Side-chain changes in a nanobody against a DjlA domain protein

The target is a co-chaperone DjlA N-terminal domain-containing protein from Pseudomonadota.

Target sequence: MGEEVITLDTRLVMAASLIYMSSIDGTIAQQEWGQLKTVVGGDDDLLEAGLDYVRDTPLDKFLADAPALLNRDQRKCILLNVYDSLLSDGTIEPEEESLFDKFLEKFEFTRESIKNELDALFVKNNTKVIGI

Starting nanobody, numbered sequentially along the chain: QVQLQESGGGVVGPGGSLRLACAFSGRYASEAEMAWFRQTPGEERDFVAAIESDGSSTSYGDFVEGRFTITRDNAKNTVNLQMNFLKPEDTADYYCAAKLRIRENVYLEYWGQGTQVTVSS

This is the structural model for those sequences.
Amino acid sequence: MGEEVITLDTRLVMAASLIYMSSIDGTIAQQEWGQLKTVVGGDDDLLEAGLDYVRDTPLDKFLADAPALLNRDQRKCILLNVYDSLLSDGTIEPEEESLFDKFLEKFEFTRESIKNELDALFVKNNTKVIGI
Amino acid sequence: QVQLQESGGGVVGPGGSLRLACAFSGRYASEAEMAWFRQTPGEERDFVAAIESDGSSTSYGDFVEGRFTITRDNAKNTVNLQMNFLKPEDTADYYCAAKLRIRENVYLEYWGQGTQVTVSS
């Protein structure tokens, strides 16, 4: 029973956000986990702490707690990295779009307020135009 | 992160036996369901056997037909596959896999790099 209490901080918000989004379909494949490591700069310990947090915390509690730990630049950075990870996996499913909208709302953004950044992410990830 | 390393593959004649081992380590590894899969070139991976984290329940693919036994030892952090009465059809790369429950219906999967089993006369 004596599980250690995991304290949410700015870095952990990034890792947890990625894990919540990646797990929406029920299974995180090993390849996908590896991609999440890349987003956090190869920091295995941070991603594992994110896993510990997500295992103990419902999504709605996370979304209620996380914004207060972040300034606006940090919120935008996290939102864009989360959305980028979805685009890199291919077509974004409606369930993923809906969850992303929930993140936007809790972080006090709208799609309009970050439209230019989202458009850039679509261009960045559209590697089919190069033949990849 | 769960790390998996298989060993024990090799070449054996029909009717022979091999014992595969998978050493597992990492955070939460002892809580993961462990499994063996196999794959021949150009085909999808076939389920061979699985064992619950506490060893209380096992399951096997239909083709096993009672010939293989999966066991685990959480004190040694190993899972083993005893393969008896091997047939040429059992020739494949054998992979250890782990499935860690994060939350209800939410899982994280890990795979080893595989070990080759060849059954030939």

Every structure and binding outcome described here is a computational prediction, not a measurement.

(1) The design I102E/E109F, with both changes in CDR3, ranks far lower than the starting nanobody, which remains the template, meaning the best design so far. In the template, I102 lies against target L51 and R55, while E109 rests on target T27 and pairs its backbone with I28 and Q30. The new design cannot be placed reliably on the target. Putting a charge on a partly nonpolar surface may be costly, but the two changes cannot be judged separately.

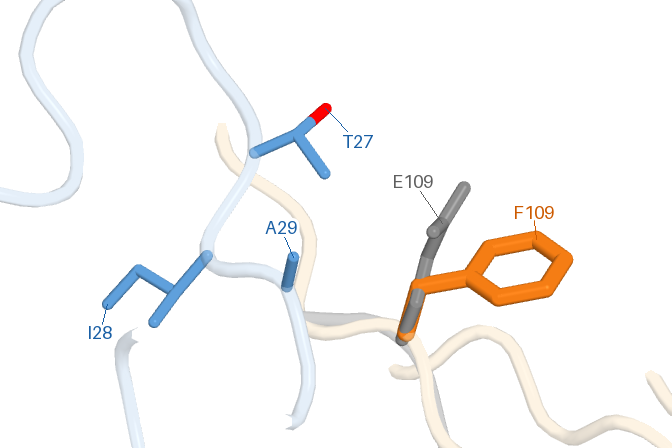
E109F beside target T27, I28 and A29, with the old side chain in gray, the new one in orange and target residues in blue. These views use one predicted model apiece and draw its polar contacts as dashes; the discussion ignores those that don't recur across predictions.

(2) M34I, in CDR1, leaves the ranking about level and is not kept. Neither methionine nor isoleucine touches the target consistently here, which probably explains the indifference. Binder V106 gains a contact with target S23, to no evident benefit.

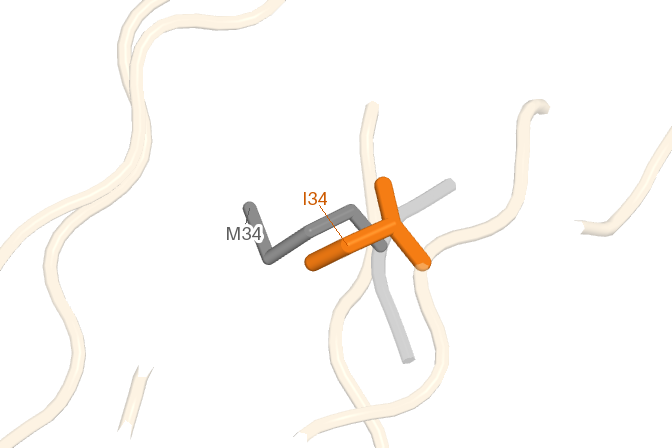
M34I, with no target residue near enough to be drawn.

(3) R101P/R103Q, in CDR3, ranks higher and becomes the template. Proline preserves the backbone hydrogen bond from position 101 to target R55. Where R103 leaned on target Y20, glutamine lies against V54 and hydrogen-bonds to the target backbone at V54 and T57; binder V106 also reaches target S23. The amide may anchor the loop while proline stiffens it, although either change could account for the gain.

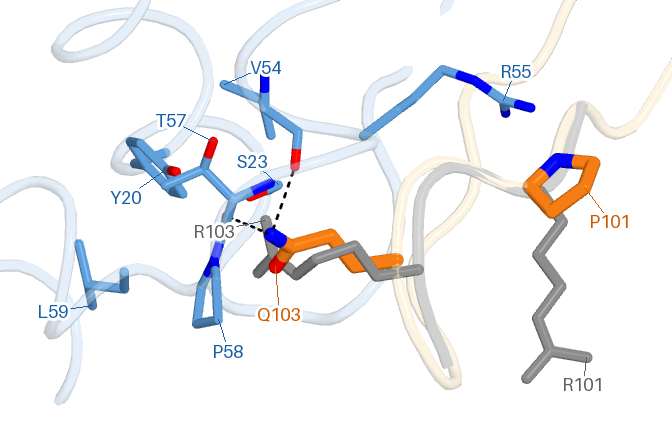
R103Q and R101P among target Y20, S23, V54, R55, T57, P58 and L59.

(4) Y28T/Y107D is computed to be strongly unfavorable. In the template, Y28 of CDR1 covers target D52 and R55 and hydrogen-bonds to D52, while Y107 of CDR3 pairs its backbone with target G26 and I28. No dependable arrangement emerges for the new design. Threonine may be too short to cover the target helix, or aspartate may disturb the backbone pairing.

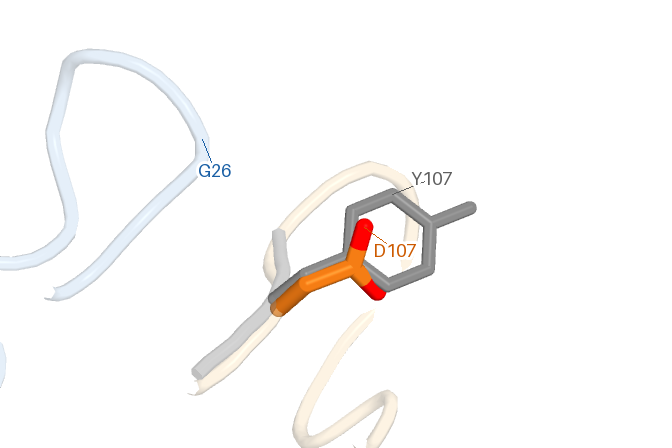
Y107D next to target G26.

(5) With R27H in CDR1, the design ranks about the same, and the template keeps arginine. The salt bridge and packing between R27 and target D52 give way to a hydrogen bond from histidine. A polar partner for this carboxylate appears sufficient, even without a full positive charge.

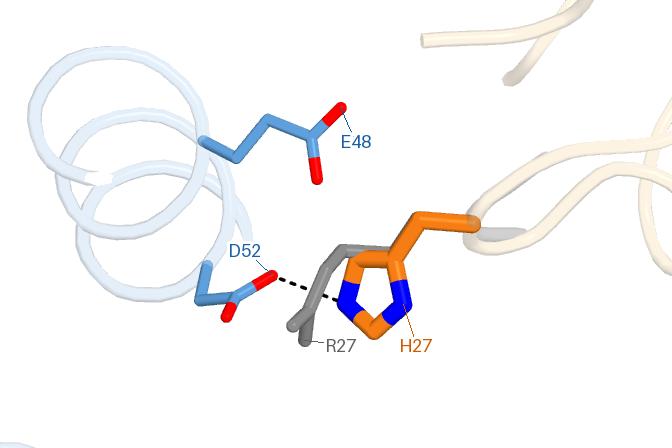
R27H with target E48 and D52.

(6) Y28R/Y107T ranks far below the template. It removes the aromatic ring lying on target D52 and R55 and alters a residue whose backbone pairs with the target loop at G26 and I28. The predicted complex is too uncertain to show new contacts. Repulsion between the new arginine and target R55 is plausible, but the threonine may also contribute.

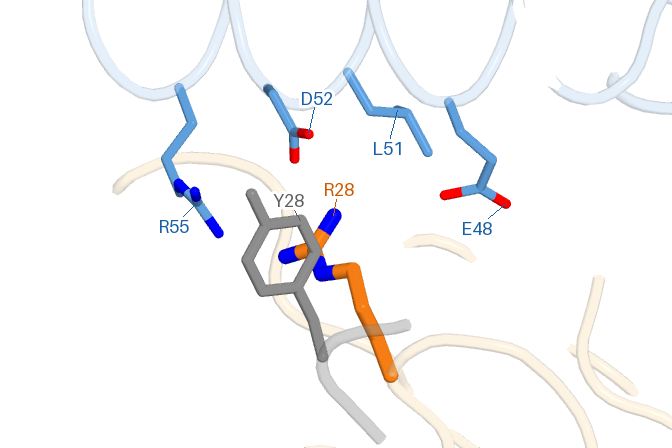
Y28R with target E48, L51, D52 and R55.

(7) The single CDR3 change Y110F is computed to be favorable and is carried forward. Tyrosine only grazes target Q30, whereas phenylalanine settles against both Q30 and W33. The side chains differ only by a hydroxyl, so its removal presumably lets the ring fit against the target tryptophan without having to accommodate a polar group.

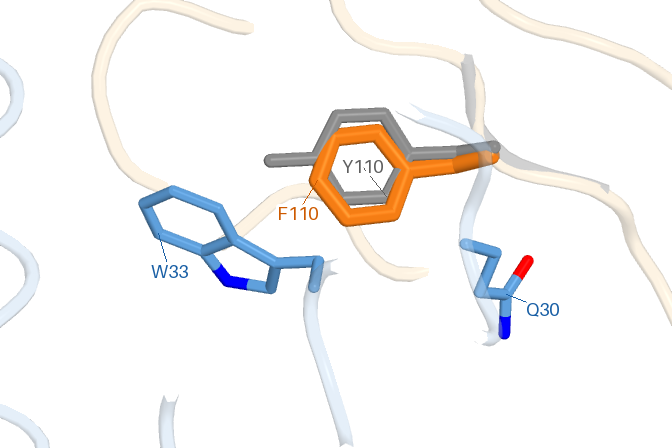
Y110F beside target Q30 and W33.

(8) I102E/V106T ranks lower and is set aside. I102 sits among target I28, L51, V54 and R55, but glutamate holds no lasting contact, suggesting that this largely hydrophobic patch rejects a charge. The nanobody shifts, and position 106 leaves target S23 and G26 to touch R55 and hydrogen-bond to the V54 backbone. Binder V2, L4 and L100 gain contacts. However, Y28 loses its packing on target D52, E31 its salt bridge to target R55, and Q103 its hydrogen bond to target V54.

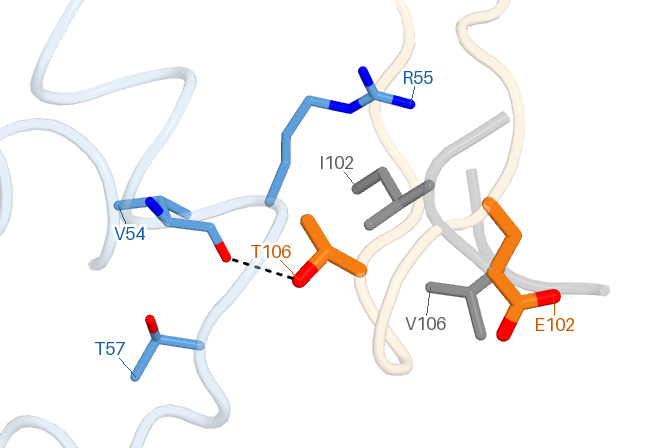
I102E and V106T near target V54, R55 and T57, with the old binder superimposed on the new pose.

(9) On its own, Q103L is computed to be unfavorable. Leucine still touches target V54 but has no amide to hydrogen-bond to the backbone of V54 and T57. In CDR1, R27 and Y28 also lose packing against target E48 and D52, respectively. Glutamine, which is retained, seems to matter for its polar tip more than for its bulk.

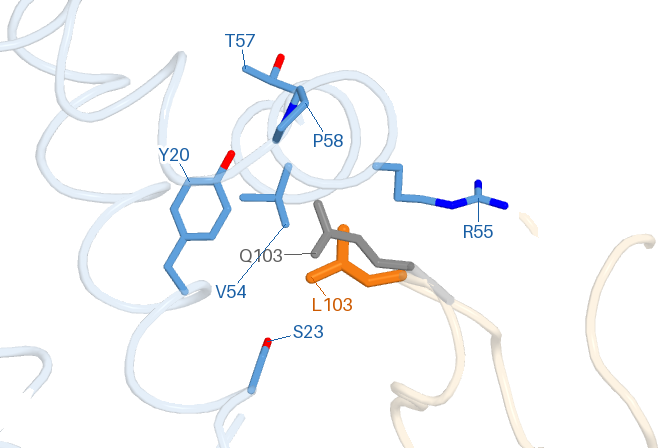
Q103L among target Y20, S23, V54, R55, T57 and P58.

(10) A much lower rank follows from V106L/E109S. In the template, V106 touches target S23 and G26, and E109 lies over target T27 while pairing with the neighboring backbone. The design has no trustworthy placement, so the cause remains open. Leucine may crowd its site, or serine may give the paired segment too little support.

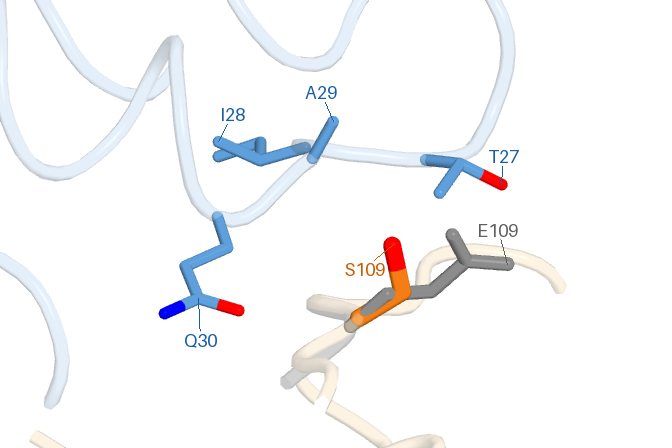
E109S alongside target T27, I28, A29 and Q30.

(11) Y28V/F110Y also ranks far lower. Y28 spans target L51, D52 and R55 and hydrogen-bonds to D52, whereas valine makes no stable contact. Tyrosine at 110 keeps target Q30 but loses W33. That reversal undoes the gain of design 7, and losing the ring at 28 probably adds to the cost.

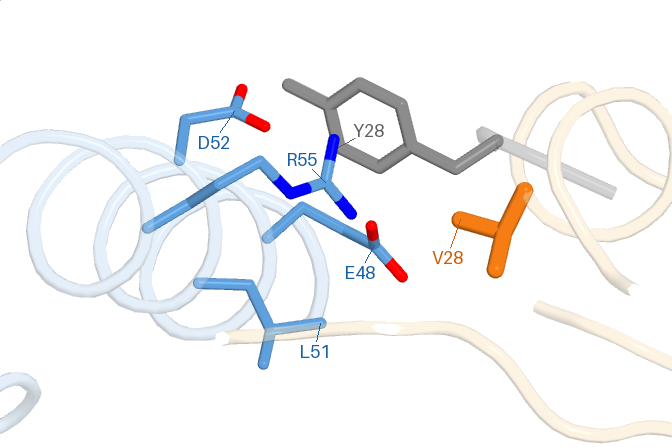
Y28V with target E48, L51, D52 and R55.

(12) Y28W/V106S ranks higher, and both changes enter the template. Tryptophan keeps the contacts with target L51 and D52, including the hydrogen bond, and covers E48 in place of R55. Binder L100 now meets target R55. Serine at 106 retains target S23 but gives up G26. The larger ring, still a hydrogen-bond donor, may suit the helix surface better, though its effect is not separated from that of the serine.

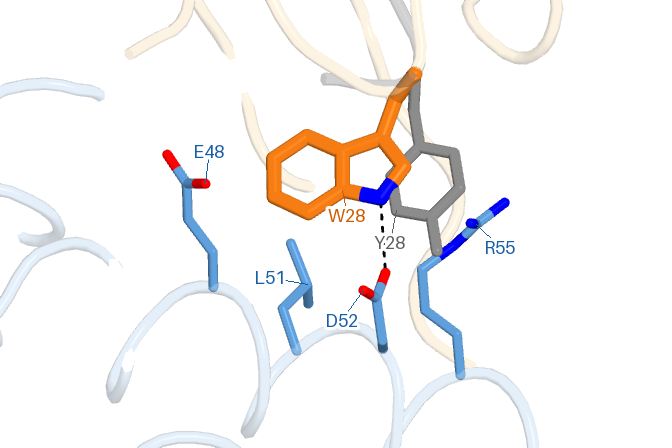
Y28W with target E48, L51, D52 and R55.

(13) R27L is computed to be unfavorable. In this template, R27 forms salt bridges with target E48 and D52, while leucine merely brushes E48. Together with the tolerance of histidine in design 5, this suggests that the acidic patch needs a side chain able to donate a hydrogen bond or offer a positive charge.

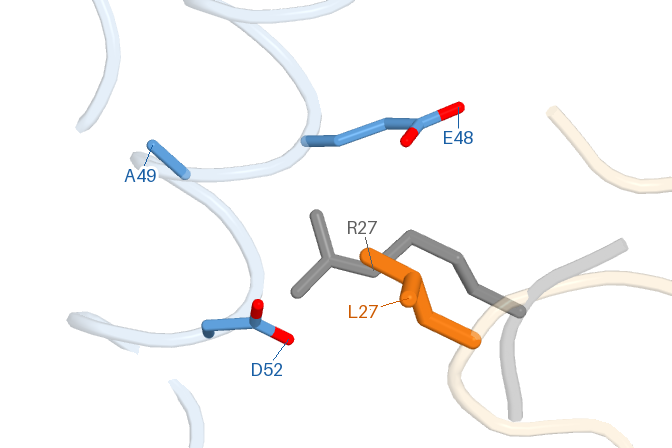
R27L near target E48, A49 and D52.

(14) The pair I102S/F110Q drops the design far down the ranking. It replaces the hydrophobic groups that meet target I28 and L51 (from I102) and target Q30 and W33 (from F110) with polar ones, and no well-defined complex is predicted. Loss of nonpolar packing is a likely cause, although the share of each position is unknown.

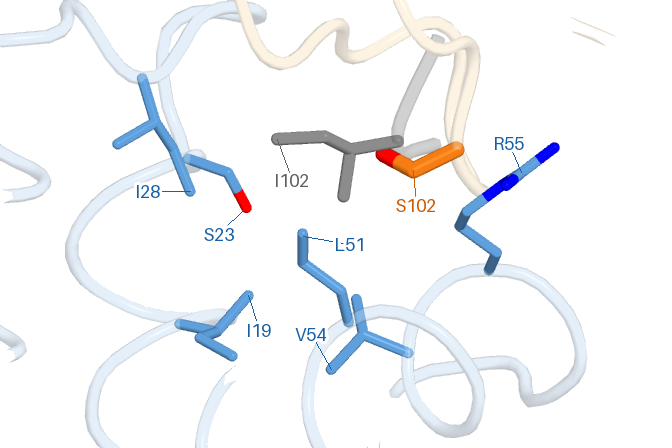
I102S among target I19, S23, I28, L51, V54 and R55.

(15) Y107H is computed to be about neutral and is not adopted. Histidine keeps the backbone pairing with target I28, adds hydrogen bonds to target G26 and T27, and rests against T27. The contacts do not explain why these additions bring no advantage.

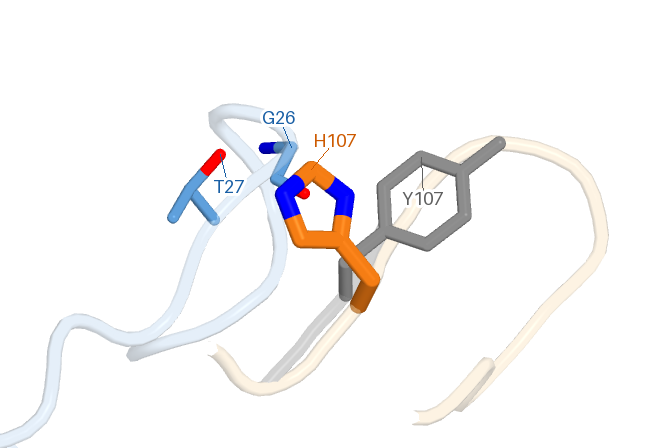
Y107H beside target G26 and T27.

(16) W28R/S106M ranks much lower than the template. Arginine forms a salt bridge with target D52, but it gives up the tryptophan's packing across E48, L51 and D52 and brings a positive charge close to target R55. Methionine touches target S23 as serine did. Binder L100 loses target R55, while I102 gains target V54. The contacts point toward position 28 as the larger problem, without excluding a cost from methionine.

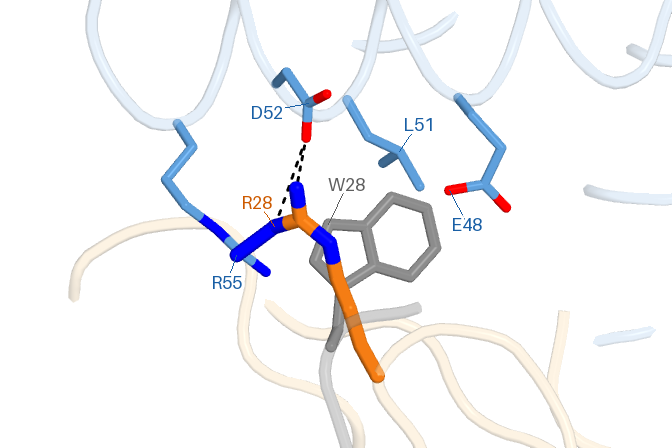
W28R with target E48, L51, D52 and R55.

(17) For Y107H/L108Y, the computed effect is strongly unfavorable. In the template, Y107 pairs with the backbone of target I28 and L108 nestles against target I28 and W33; the new design finds no reliable position. Since Y107H alone is neutral on the same template, L108Y is the probable cause, perhaps because tyrosine is too large or polar for the site.

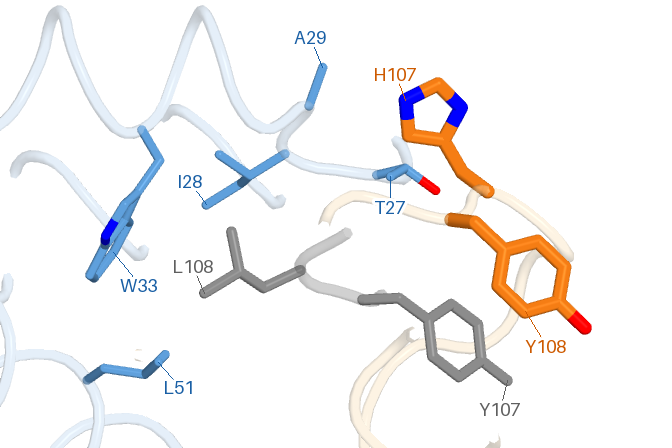
L108Y and Y107H near target T27, I28, A29, W33 and L51, with the variant superimposed on the earlier design's pose.

The best design overall is design 12, which carries Y28W/R101P/R103Q/V106S/Y110F. It ranks far higher than the starting nanobody, and its interface is predicted with confidence.

Final sequence: QVQLQESGGGVVGPGGSLRLACAFSGRWASEAEMAWFRQTPGEERDFVAAIESDGSSTSYGDFVEGRFTITRDNAKNTVNLQMNFLKPEDTADYYCAAKLPIQENSYLEFWGQGTQVTVSS

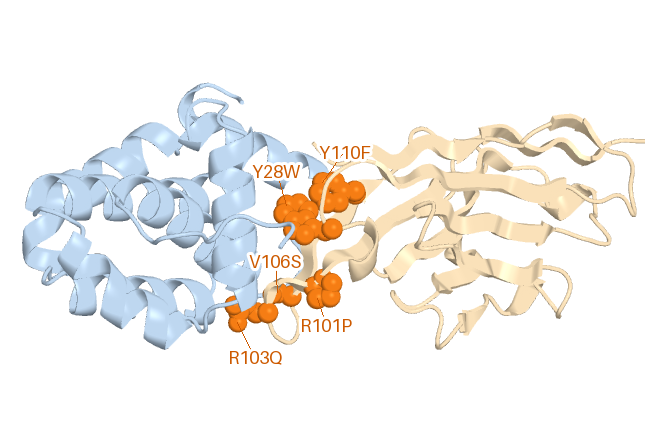
The whole final complex, with the target in pale blue, the binder in pale orange and side chains that differ from the start as orange spheres.

The predictions favor a binder that engages both the target helix from E48 to R55 and the stretch from G26 to W33. On the helix, they favor an aromatic hydrogen-bond donor at binder position 28, with tryptophan in the best design, and a basic or polar partner for the acidic residues at 27. Glutamine at 103 supplies hydrogen bonds to the target backbone at the helix end, while binder E31, L100 and the P101 backbone hold target R55.

Toward the second stretch, the favored side chains are hydrophobic: isoleucine at 102 between target I28 and L51, leucine at 108 against target I28 and W33, and phenylalanine at 110 against target Q30 and W33. Binder positions 107 and 109 pair with the target backbone. Tyrosine or histidine serves at 107, and the higher-ranking designs keep glutamate at 109 and a small residue at 106.

The clearest changes to avoid are leucine at 27 or 103 and tyrosine at 108 or 110. Small or positively charged residues at 28, polar or acidic ones at 102, and replacements at 109 also appear unfavorable for predicted binding, although that evidence comes only from paired changes.